Engineer: The target is a PHP domain-containing protein from Chloroflexota.

Target sequence: MPYLEFHIHTKAGSADSSITVDQLGEAAAAQGTHGLVIAEHFRVWTDWERDGFEARWGVRVYPAVEVTTNRGHIIVIGAEPAEKLPGTVEELLPYASSRGHRTIWAHPFRHYFDSIHGSQRPPFEAGLSPEELAQDPMLARADAIEAVNAICTDRENQLAAAVGALLGKPLTLGSDAHELDHVGAQRMEVLALPADIRELGDLLGELRGAAAGPAR

Starting nanobody, numbered sequentially: QVQLVESGGGLVQAGDSLRLACAASGITLSFAVTGWFRQAPGKEREYIARIIGGNGATYYADSVKGRYTISRDNAKNTAYLQMNSLKPEDTANYYCAANRLTMNGGKLKMAFYWGQGTQVTVSS

Predicted structure:
């Protein structure tokens, strides 16, 4: 079965990553990873960059971007390299839907249980139950929830999985790789490797647990 | 208990058509990805086609594109593979597969379920 790895940053588009494009290609090929969703902070890889990487390493690339918003990070799949994306979830999620882009709410509860807050407003009100968090109208608009992020705590991941399941949303996992030794931390085995962004988007919509199926 | 049961295999002549069925229980195919695979003698198992549960989108391996059609009947919880213009190279054991996303101890994993297979033999 093919392996996909989601949520990877490189030096080619993410200032906080130490991974070079060549290091990523060598690592993914050696690990037997067949497809990579590259979610840079500042750009989407061009078709020429994707095709060059695929030709050199035999590893398929699905270009994406991880947008920093007023309420955390949204991975947008299918945006063009020159496309301008809104910086708030209230604008970004309807915009992406109108363009046929797929969205993943990345690590939604990273730091949710921390007792010390940073200088920025938290994405979600503290102290809410999974049921209360599932009432958030913006979470409901994302196409999928990242339920397992390799840099999150188990408690943070369990909350994301619970909220995503309550919403009936597809669930993803992600390495959130910024250092070479993060590559391969979270991989998903799939029935068949998506040929392109459109097939990946259809696969994303089907990453649901059995409990979501018999809702009729 | 998830079960997938293939049927409709048999011996046919080159150029003939054949329709395989995959009846599912314990899993709802309209909420899963369902696929067909084949394994010829002495070869690795080969992906052929898949149908997406929610939107019904279909995808095909290049080796069968244009000759095979995957479909699903939600009321019968059954997937089908229509195979046209059959060639001797299509001779194989044909397997139905479906997936379900599972969560065990905070670990997200794709579970795969397989049928027992149905033999298709295409003579010259």
């Amino acid at each position: 079965m093919p392996y996909l790895e989601f949520h990877i940053h490189t030096k080619a588009g993410s200032a906080d990553s130490s991974i070079t494009v060549d290091q990523l290609g060598e690592a993914a090929a050696a690990q037997g990873t067949h497809g990579l969703v590259i979610a840079e902070h500042f750009r989407v890889w061009t078709d020429w960059e994707r095709d060059g990487f695929e030709a050199r390493w035999g590893v398929r690339v699905y270009p994406a971007v991880e947008v920093t918003t007023n309420r955390g990070h949204i991975i947008v799949i299918g945006a063009e390299p020159a496309e301008k994306l809104p910086g708030t979830v209230e604008e970004l999620l309807p915009y992406a839907s109108s363009r046929g882009h797929r969205t993943i709410w990345a690590h939604p509860f990273r730091h949710y249980f921390d007792s010390i807050h940073g200088s920025q407003r938290p994405p979600f009100e503290a102290g809410l139950s999974p049921e209360e968090l599932a009432q958030d109208p913006m979470l409901a608009r994302a196409d999928a929830i990242e339920a397992v992020n390799a840099i999150c705590t188990d408690r943070e991941n369990q909350l994301a999985a619970a909220v995503g399941a309550l919403l009936g949303k597809p669930l993803t996992l992600g390495s959130d790789a910024h250092e070479l030794d993060h590559v391969g931390a979270q991989r998903m085995e799939v029935l068949a490797l998506p040929a392109d962004i459109r097939e990946l988007g259809d696969l994303l919509g089907e990453l649901r647990g059995a409990a979501a199926g018999p809702a009729r | 208990q998830v079960q997938l049961v293939e049927s409709g295999g048999g011996l046919v002549q080159a150029g003939d058509s054949l329709r395989l069925a995959c009846a599912a229980s314990g899993i709802t195919l309209s909420f899963a990805v369902t696929g067909w695979f084949r394994q010829a003698p002495g070869k690795e198992r080969e992906y052929i086609a898949r149908i997406i549960g929610g939107n019904g989108a279909t995808y095909y391996a290049d080796s069968v594109k244009g000759r095979y059609t995957i479909s699903r009947d939600n009321a019968k919880n059954t997937a089908y593979l229509q195979m046209n213009s059959l060639k001797p190279e299509d001779t194989a054991n044909y397997y139905c597969a479906a997936n379900r996303l599972t969560m065990n101890g905070g670990k997200l994993k794709m579970a795969f379920y397989w049928g027992q297979g149905t033999q298709v033999t295409v003579s010259s």

Analyst: Every structure and effect on binding here comes from computation, not experiment.

Engineer: Is Phe31→Tyr + Tyr59→Arg + Leu101→Arg in the binder predicted to hurt binding?

Analyst: Yes, badly, and no reliable complex emerges. In the baseline, CDR1's Phe31 touches target Gly213, CDR2's Tyr59 hydrogen-bonds to target Arg198 and Asp202, and CDR3's Leu101 rests against target Leu207 and Arg208. The new arginines might be repelled by the target's own.

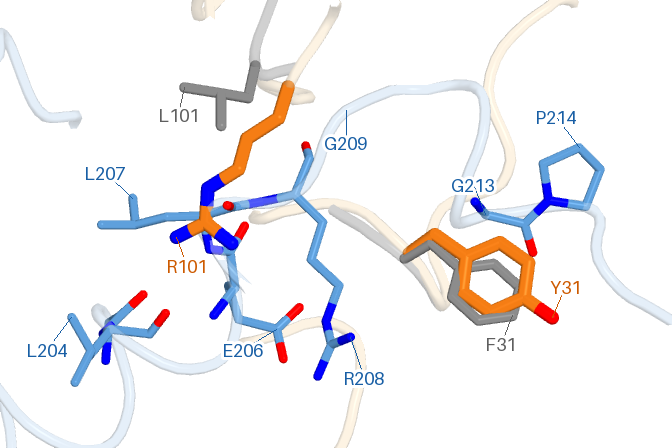
Leu101→Arg and Phe31→Tyr overlaid on the earlier pose near target Leu207, Arg208 and Gly213, with old side chains gray, new ones orange and target residues blue. Each close-up shows one of several predicted models, with close polar atoms joined by dashes; the discussion ignores those that don't recur across predictions.

Engineer: Should we consider Asn55→Leu + Ala57→Gly + Tyr59→Glu + Leu101→Asp a downgrade?

Analyst: Yes, a steep predicted downgrade, with no dependable pose. The CDR2 mutations remove side chains that hydrogen-bond to target Asp202 or graze it. Glu59 would also bring negative charge to an already acidic helix.

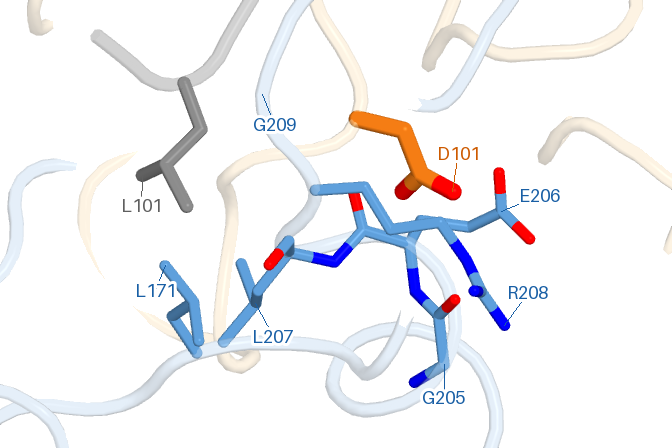
Leu101→Asp overlaid on the earlier pose near target Leu207 and Arg208.

Engineer: Does Arg50→Met + Ile52→Val + Tyr59→Asp + Leu108→Ile leave binding intact?

Analyst: No, predicted binding suffers severely, and the placement is uncertain. Methionine cannot reproduce the salt bridge from CDR2's Arg50 to target Glu199. Tyr59's ring goes too, and the subtler swaps reshape contacts with target Glu206 and Leu173, so blame is hard to assign.

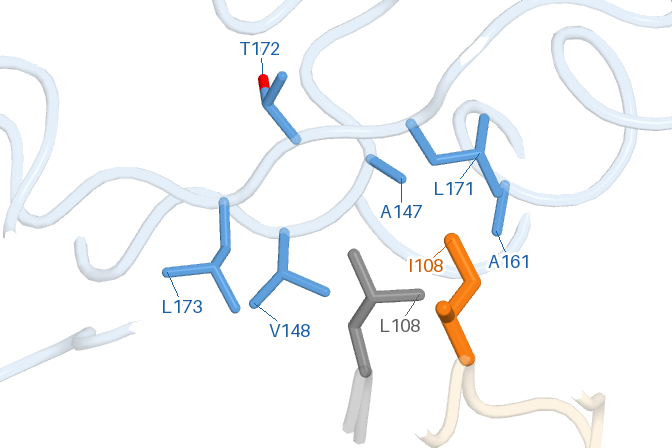
Leu108→Ile overlaid on the earlier pose near target Val148, Leu171 and Leu173.

Engineer: Tell me plainly whether Arg50→Lys + Gly54→His + Tyr59→Lys helps or harms.

Analyst: It harms predicted binding greatly, leaving no credible pose. Lysine keeps Arg50's charge but not its geometry, and cannot mimic Tyr59's flat ring. Histidine also adds bulk where Gly54's backbone bonds to target Glu206.

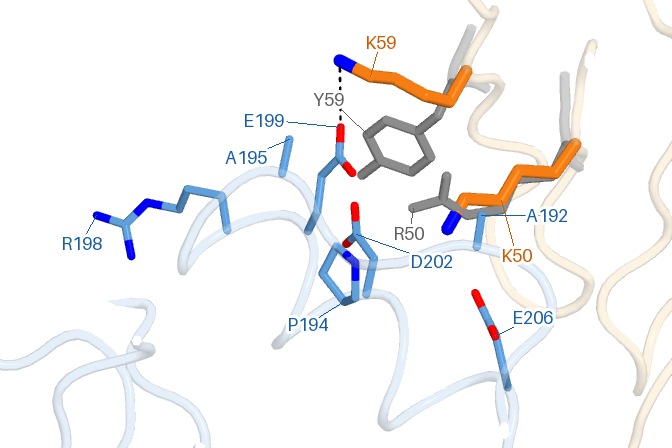
Tyr59→Lys and Arg50→Lys near target Glu199 and Asp202.

Engineer: Does Ile52→Thr + Gly53→Asn + Arg100→Pro + Phe112→Leu hurt?

Analyst: Yes, heavily in the prediction, which finds no convincing complex. The baseline's Ile52 and Gly53 engage target Glu206, while CDR3's Phe112 covers target Met1 and Glu189 through Leu191. Arg100 has no consistent partner, but proline could distort CDR3.

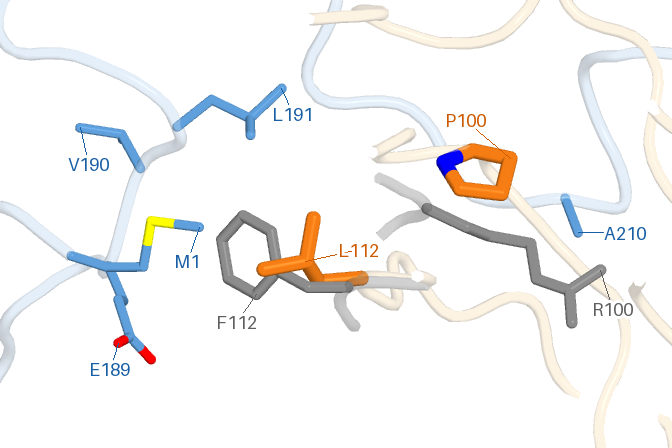
Phe112→Leu and Arg100→Pro overlaid on the earlier pose near target Met1, Leu191 and Ala210.

Engineer: Is Arg100→Trp + Leu101→Glu a downgrade?

Analyst: Yes, a large predicted one, without a trustworthy pose. Glutamate puts charge where leucine meets target Leu207, which may be costly, though the neighboring tryptophan could also disturb CDR3.

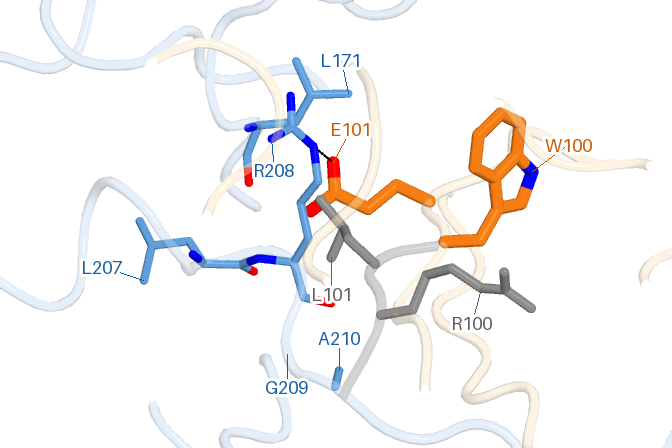
Leu101→Glu and Arg100→Trp near target Leu207, Arg208 and Ala210.

Engineer: Does binding survive Ile52→Phe + Gly54→Ile + Thr102→Ile?

Analyst: Yes, and it is predicted to improve. Phe52 retains isoleucine's contacts with target Asp202 and Glu206 and reaches Leu203. Ile54 keeps the backbone bond to target Glu206 while lying against that residue and Arg208. CDR3's Ile102 only brushes target Ala210. Fuller coverage of the helix plausibly explains the gain, and this becomes the baseline.

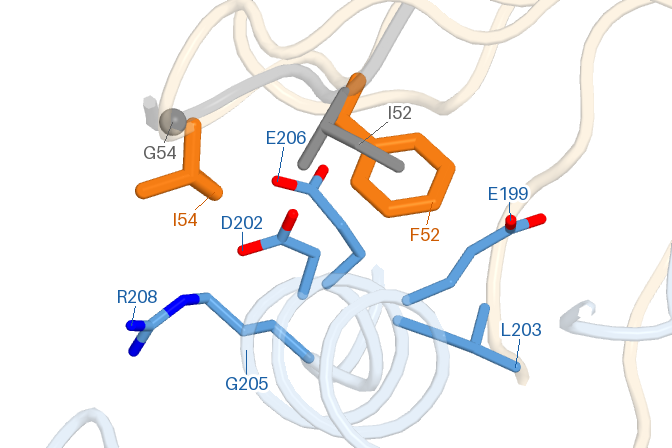
Ile52→Phe and Gly54→Ile near target Leu203, Glu206 and Arg208.

Engineer: Does Asn55→Asp + Leu101→Phe + Ile102→His + Phe112→Leu help or harm?

Analyst: It harms predicted binding considerably. Asp55 gives up the hydrogen bond to target Asp202 and sits near the like charge of Glu206. Leu112 retains only target Met1 from phenylalanine's patch. Phe101 finds target Met188 and Leu203, and His102 finds Pro214, apparently without compensating.

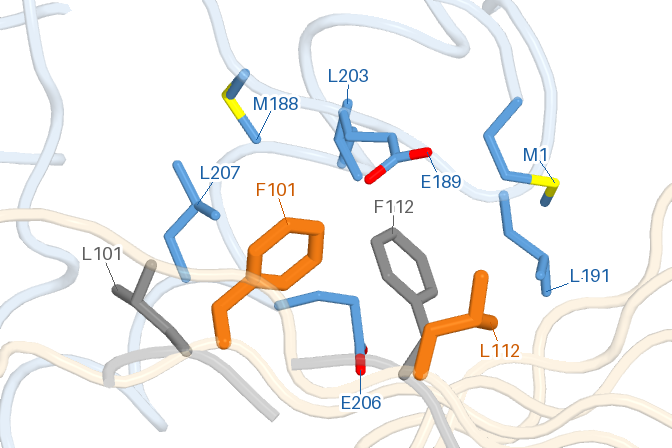
Leu101→Phe and Phe112→Leu near target Met1, Met188 and Leu207.

Engineer: Does Gly53→Asn + Tyr59→Val + Met103→Ala hurt?

Analyst: Yes, predicted binding falls sharply, with no settled pose. Valine cannot supply Tyr59's hydrogen bond to target Asp202, and alanine shortens the CDR3 side chain that reaches target Ala161. Asn53's role is unclear.

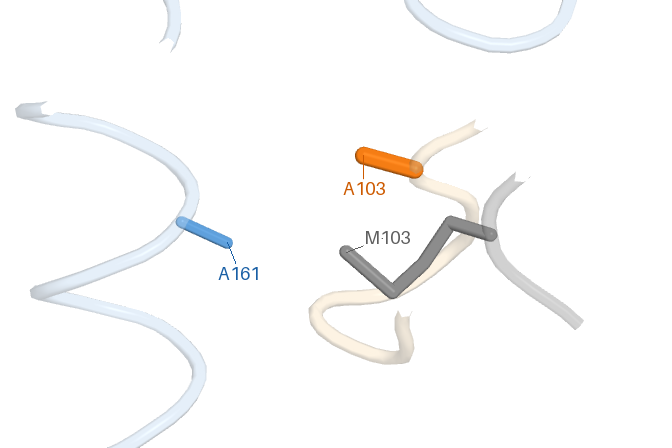
Met103→Ala near target Ala161.

Engineer: Should Asn55→Ser + Thr58→Ala count as a downgrade?

Analyst: No, a predicted upgrade, and the new baseline. Where Asn55 bonds to target Asp202, Ser55 bonds to Glu206 through both backbone and side chain. A small neutral donor seems to suit these acids. CDR2's position 58 has no lasting contact either way, though its contribution cannot be excluded.

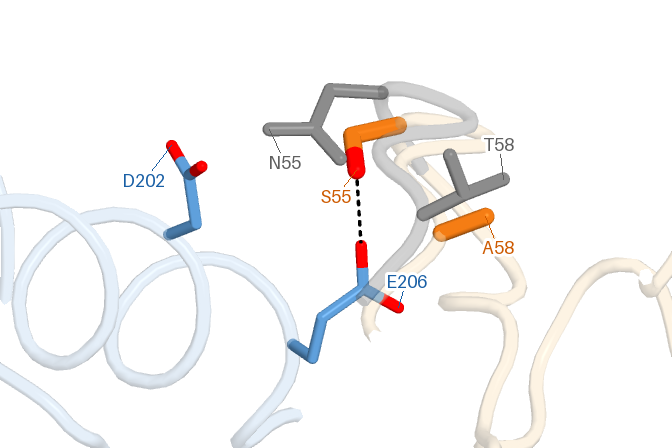
Asn55→Ser and Thr58→Ala, with target Asp202 and Glu206.

Engineer: Does Gly26→Ile + Leu101→Gln leave binding intact?

Analyst: Yes, essentially untouched in the prediction, so the baseline stays. Gln101 still leans on target Leu207 and adds hydrogen bonds to the backbones of target Leu171 and Leu207, so a neutral polar group appears tolerable here. CDR1's Ile26 loses only glycine's faint contact with target Pro214 and Ala215.

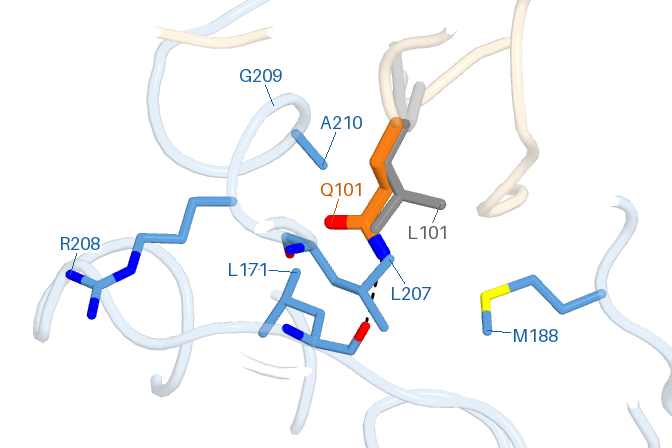
Leu101→Gln near target Leu171, Leu207 and Ala210.

Engineer: Plainly, does Ile54→Asn + Tyr59→Asn + Arg100→Lys help or harm?

Analyst: It harms predicted binding substantially. Asn54 keeps the backbone bond but loses isoleucine's packing against target Glu206 and Arg208. Asn59 merely grazes target Glu199 and no longer bonds to Asp202. Lys100's new bond to target Ala210's backbone seems too little in return.

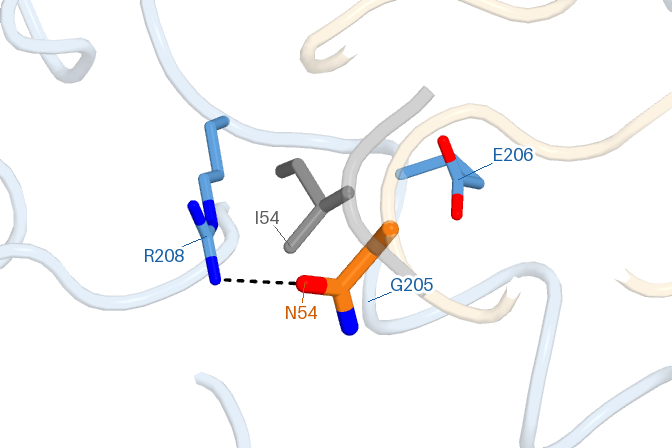
Ile54→Asn near target Glu206 and Arg208.

Engineer: Does Val33→Asn + Arg50→Tyr + Tyr59→His hurt?

Analyst: Yes, the predicted loss is large and the pose unresolved. CDR1's Val33 turns polar beside target Leu191, tyrosine cannot form the salt bridge to target Glu199, and histidine has less reach toward Asp202. Any could contribute.

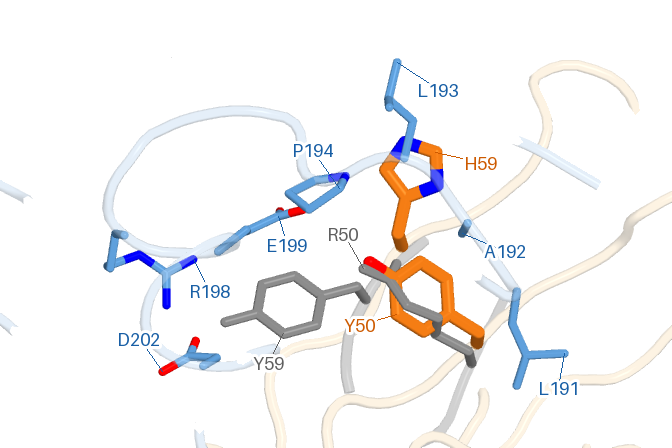
Arg50→Tyr and Tyr59→His near target Ala192, Glu199 and Asp202.

Engineer: Is Ile54→His + Ala97→Tyr + Met110→Lys + Phe112→Lys a downgrade?

Analyst: Yes, a major predicted downgrade, lacking any reliable placement. The lysines put charge into CDR3's largely hydrophobic contact with target Met188 through Leu191. Tyr97 might crowd target Leu191, which alanine just skims, and Ile54's aliphatic contact is replaced.

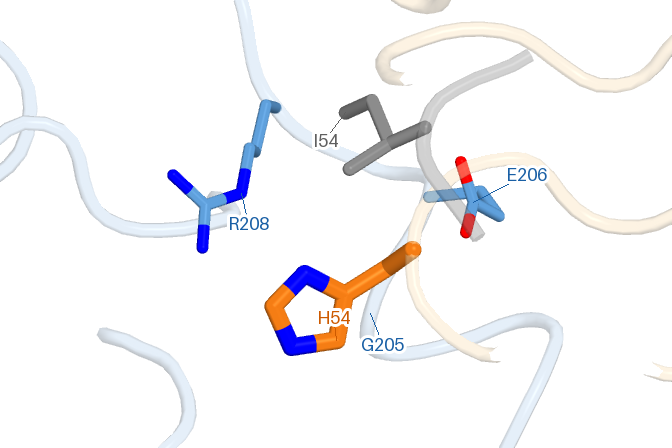
Ile54→His near target Glu206 and Arg208.

Engineer: Does Tyr59→Asn + Asn99→Phe + Gly105→Val preserve binding?

Analyst: No, it is predicted to impair it greatly. CDR3's Phe99 and Val105 keep their predecessors' contacts with target Leu191 and Gln158, but Asn59 loses target Asp202. As in the earlier Asn59 step, binder Arg50 leaves target Ala192 and Ser55 loses its side-chain bond, suggesting that Tyr59 steadies CDR2.

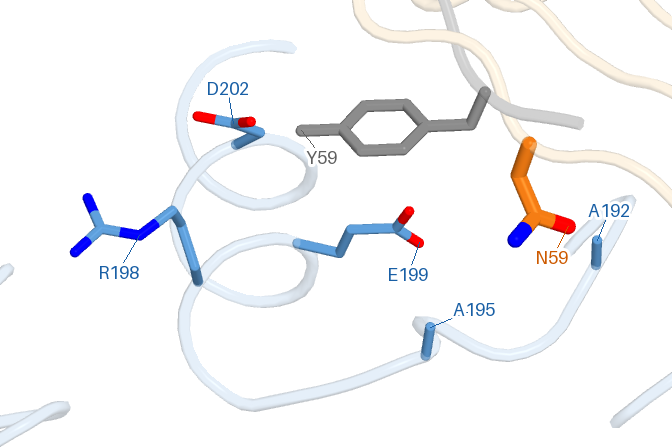
Tyr59→Asn near target Glu199 and Asp202.

Engineer: Does Gly53→Phe + Leu108→Phe help or harm?

Analyst: Neither, really: predicted binding is similar, and the baseline stands. Phe53 makes just the backbone bond to target Glu206 that glycine makes. CDR3's Phe108 trades target Leu171 for Val148 and Met188, apparently an even hydrophobic exchange.

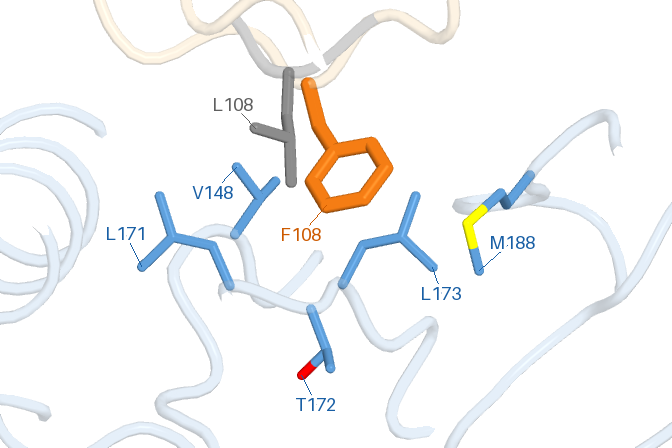
Leu108→Phe near target Val148, Leu173 and Met188.

Engineer: Does Gly53→Ser + Leu101→Tyr + Met103→Phe + Met110→Leu hurt?

Analyst: No, it helps predicted binding, and is kept. Ser53 adds a side-chain bond to target Glu206. Tyr101 stays against target Leu207, gains Met188 and bonds to Glu189's backbone, giving up the bond to Ala210. Phe103 extends beyond target Ala161 to Ala147, Val148, Leu171 and Gly209. Leu110 leaves target Met188 but adds Met1, Val190 and Leu191. The pose also shifts, moving Ser55 from target Glu206 to Asp202. Broader hydrophobic burial may explain the gain, but no mutation is isolated.

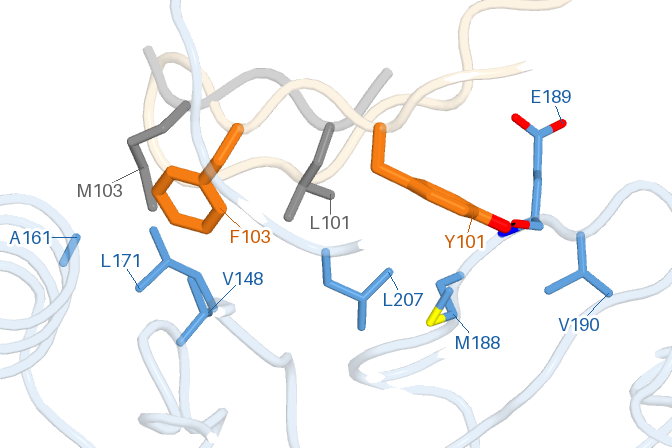
Leu101→Tyr and Met103→Phe near target Val148, Leu171, Met188 and Glu189.

Engineer: Which design comes out best overall?

Analyst: That last one, with a confidently modelled interface and far better predicted binding than the start. It carries Ile52→Phe + Gly53→Ser + Gly54→Ile + Asn55→Ser + Thr58→Ala + Leu101→Tyr + Thr102→Ile + Met103→Phe + Met110→Leu.

Final sequence: QVQLVESGGGLVQAGDSLRLACAASGITLSFAVTGWFRQAPGKEREYIARIFSISGAAYYADSVKGRYTISRDNAKNTAYLQMNSLKPEDTANYYCAANRYIFNGGKLKLAFYWGQGTQVTVSS

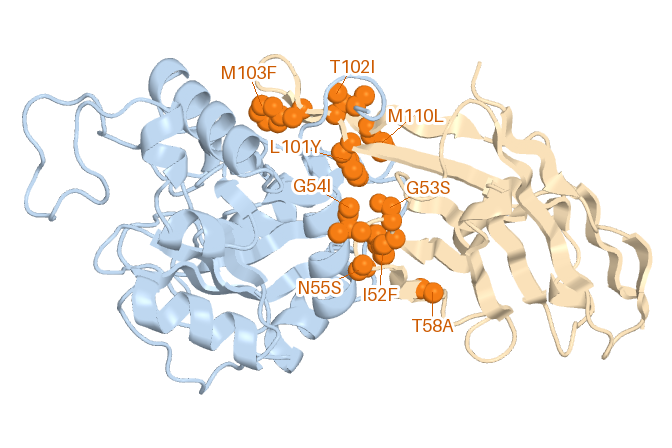
The whole final complex, with the target pale blue, the binder pale orange and side chains differing from the start as orange spheres.

Engineer: What does this target want from a binder?

Analyst: At the target's acidic helix, the predictions favor a CDR2 with Arg50 pairing with Glu199, Tyr59 bonding to Asp202, hydrophobic cover from Phe52 and Ile54, and small hydroxyl donors at 53 and 55 for Glu206 and Asp202.

They also favor large, uncharged CDR3 side chains: Tyr101 against target Met188 and Leu207, Phe103 by Val148 and Leu171, leucine or phenylalanine at 108 by Leu173, and Leu110 and Phe112 over Met1 and Leu191.

They argue against replacing binder Arg50, Tyr59 or Phe112, placing acids in CDR2 beside the helix, or putting charge at 101, 110 or 112. Since every step combines mutations, these preferences remain inferences.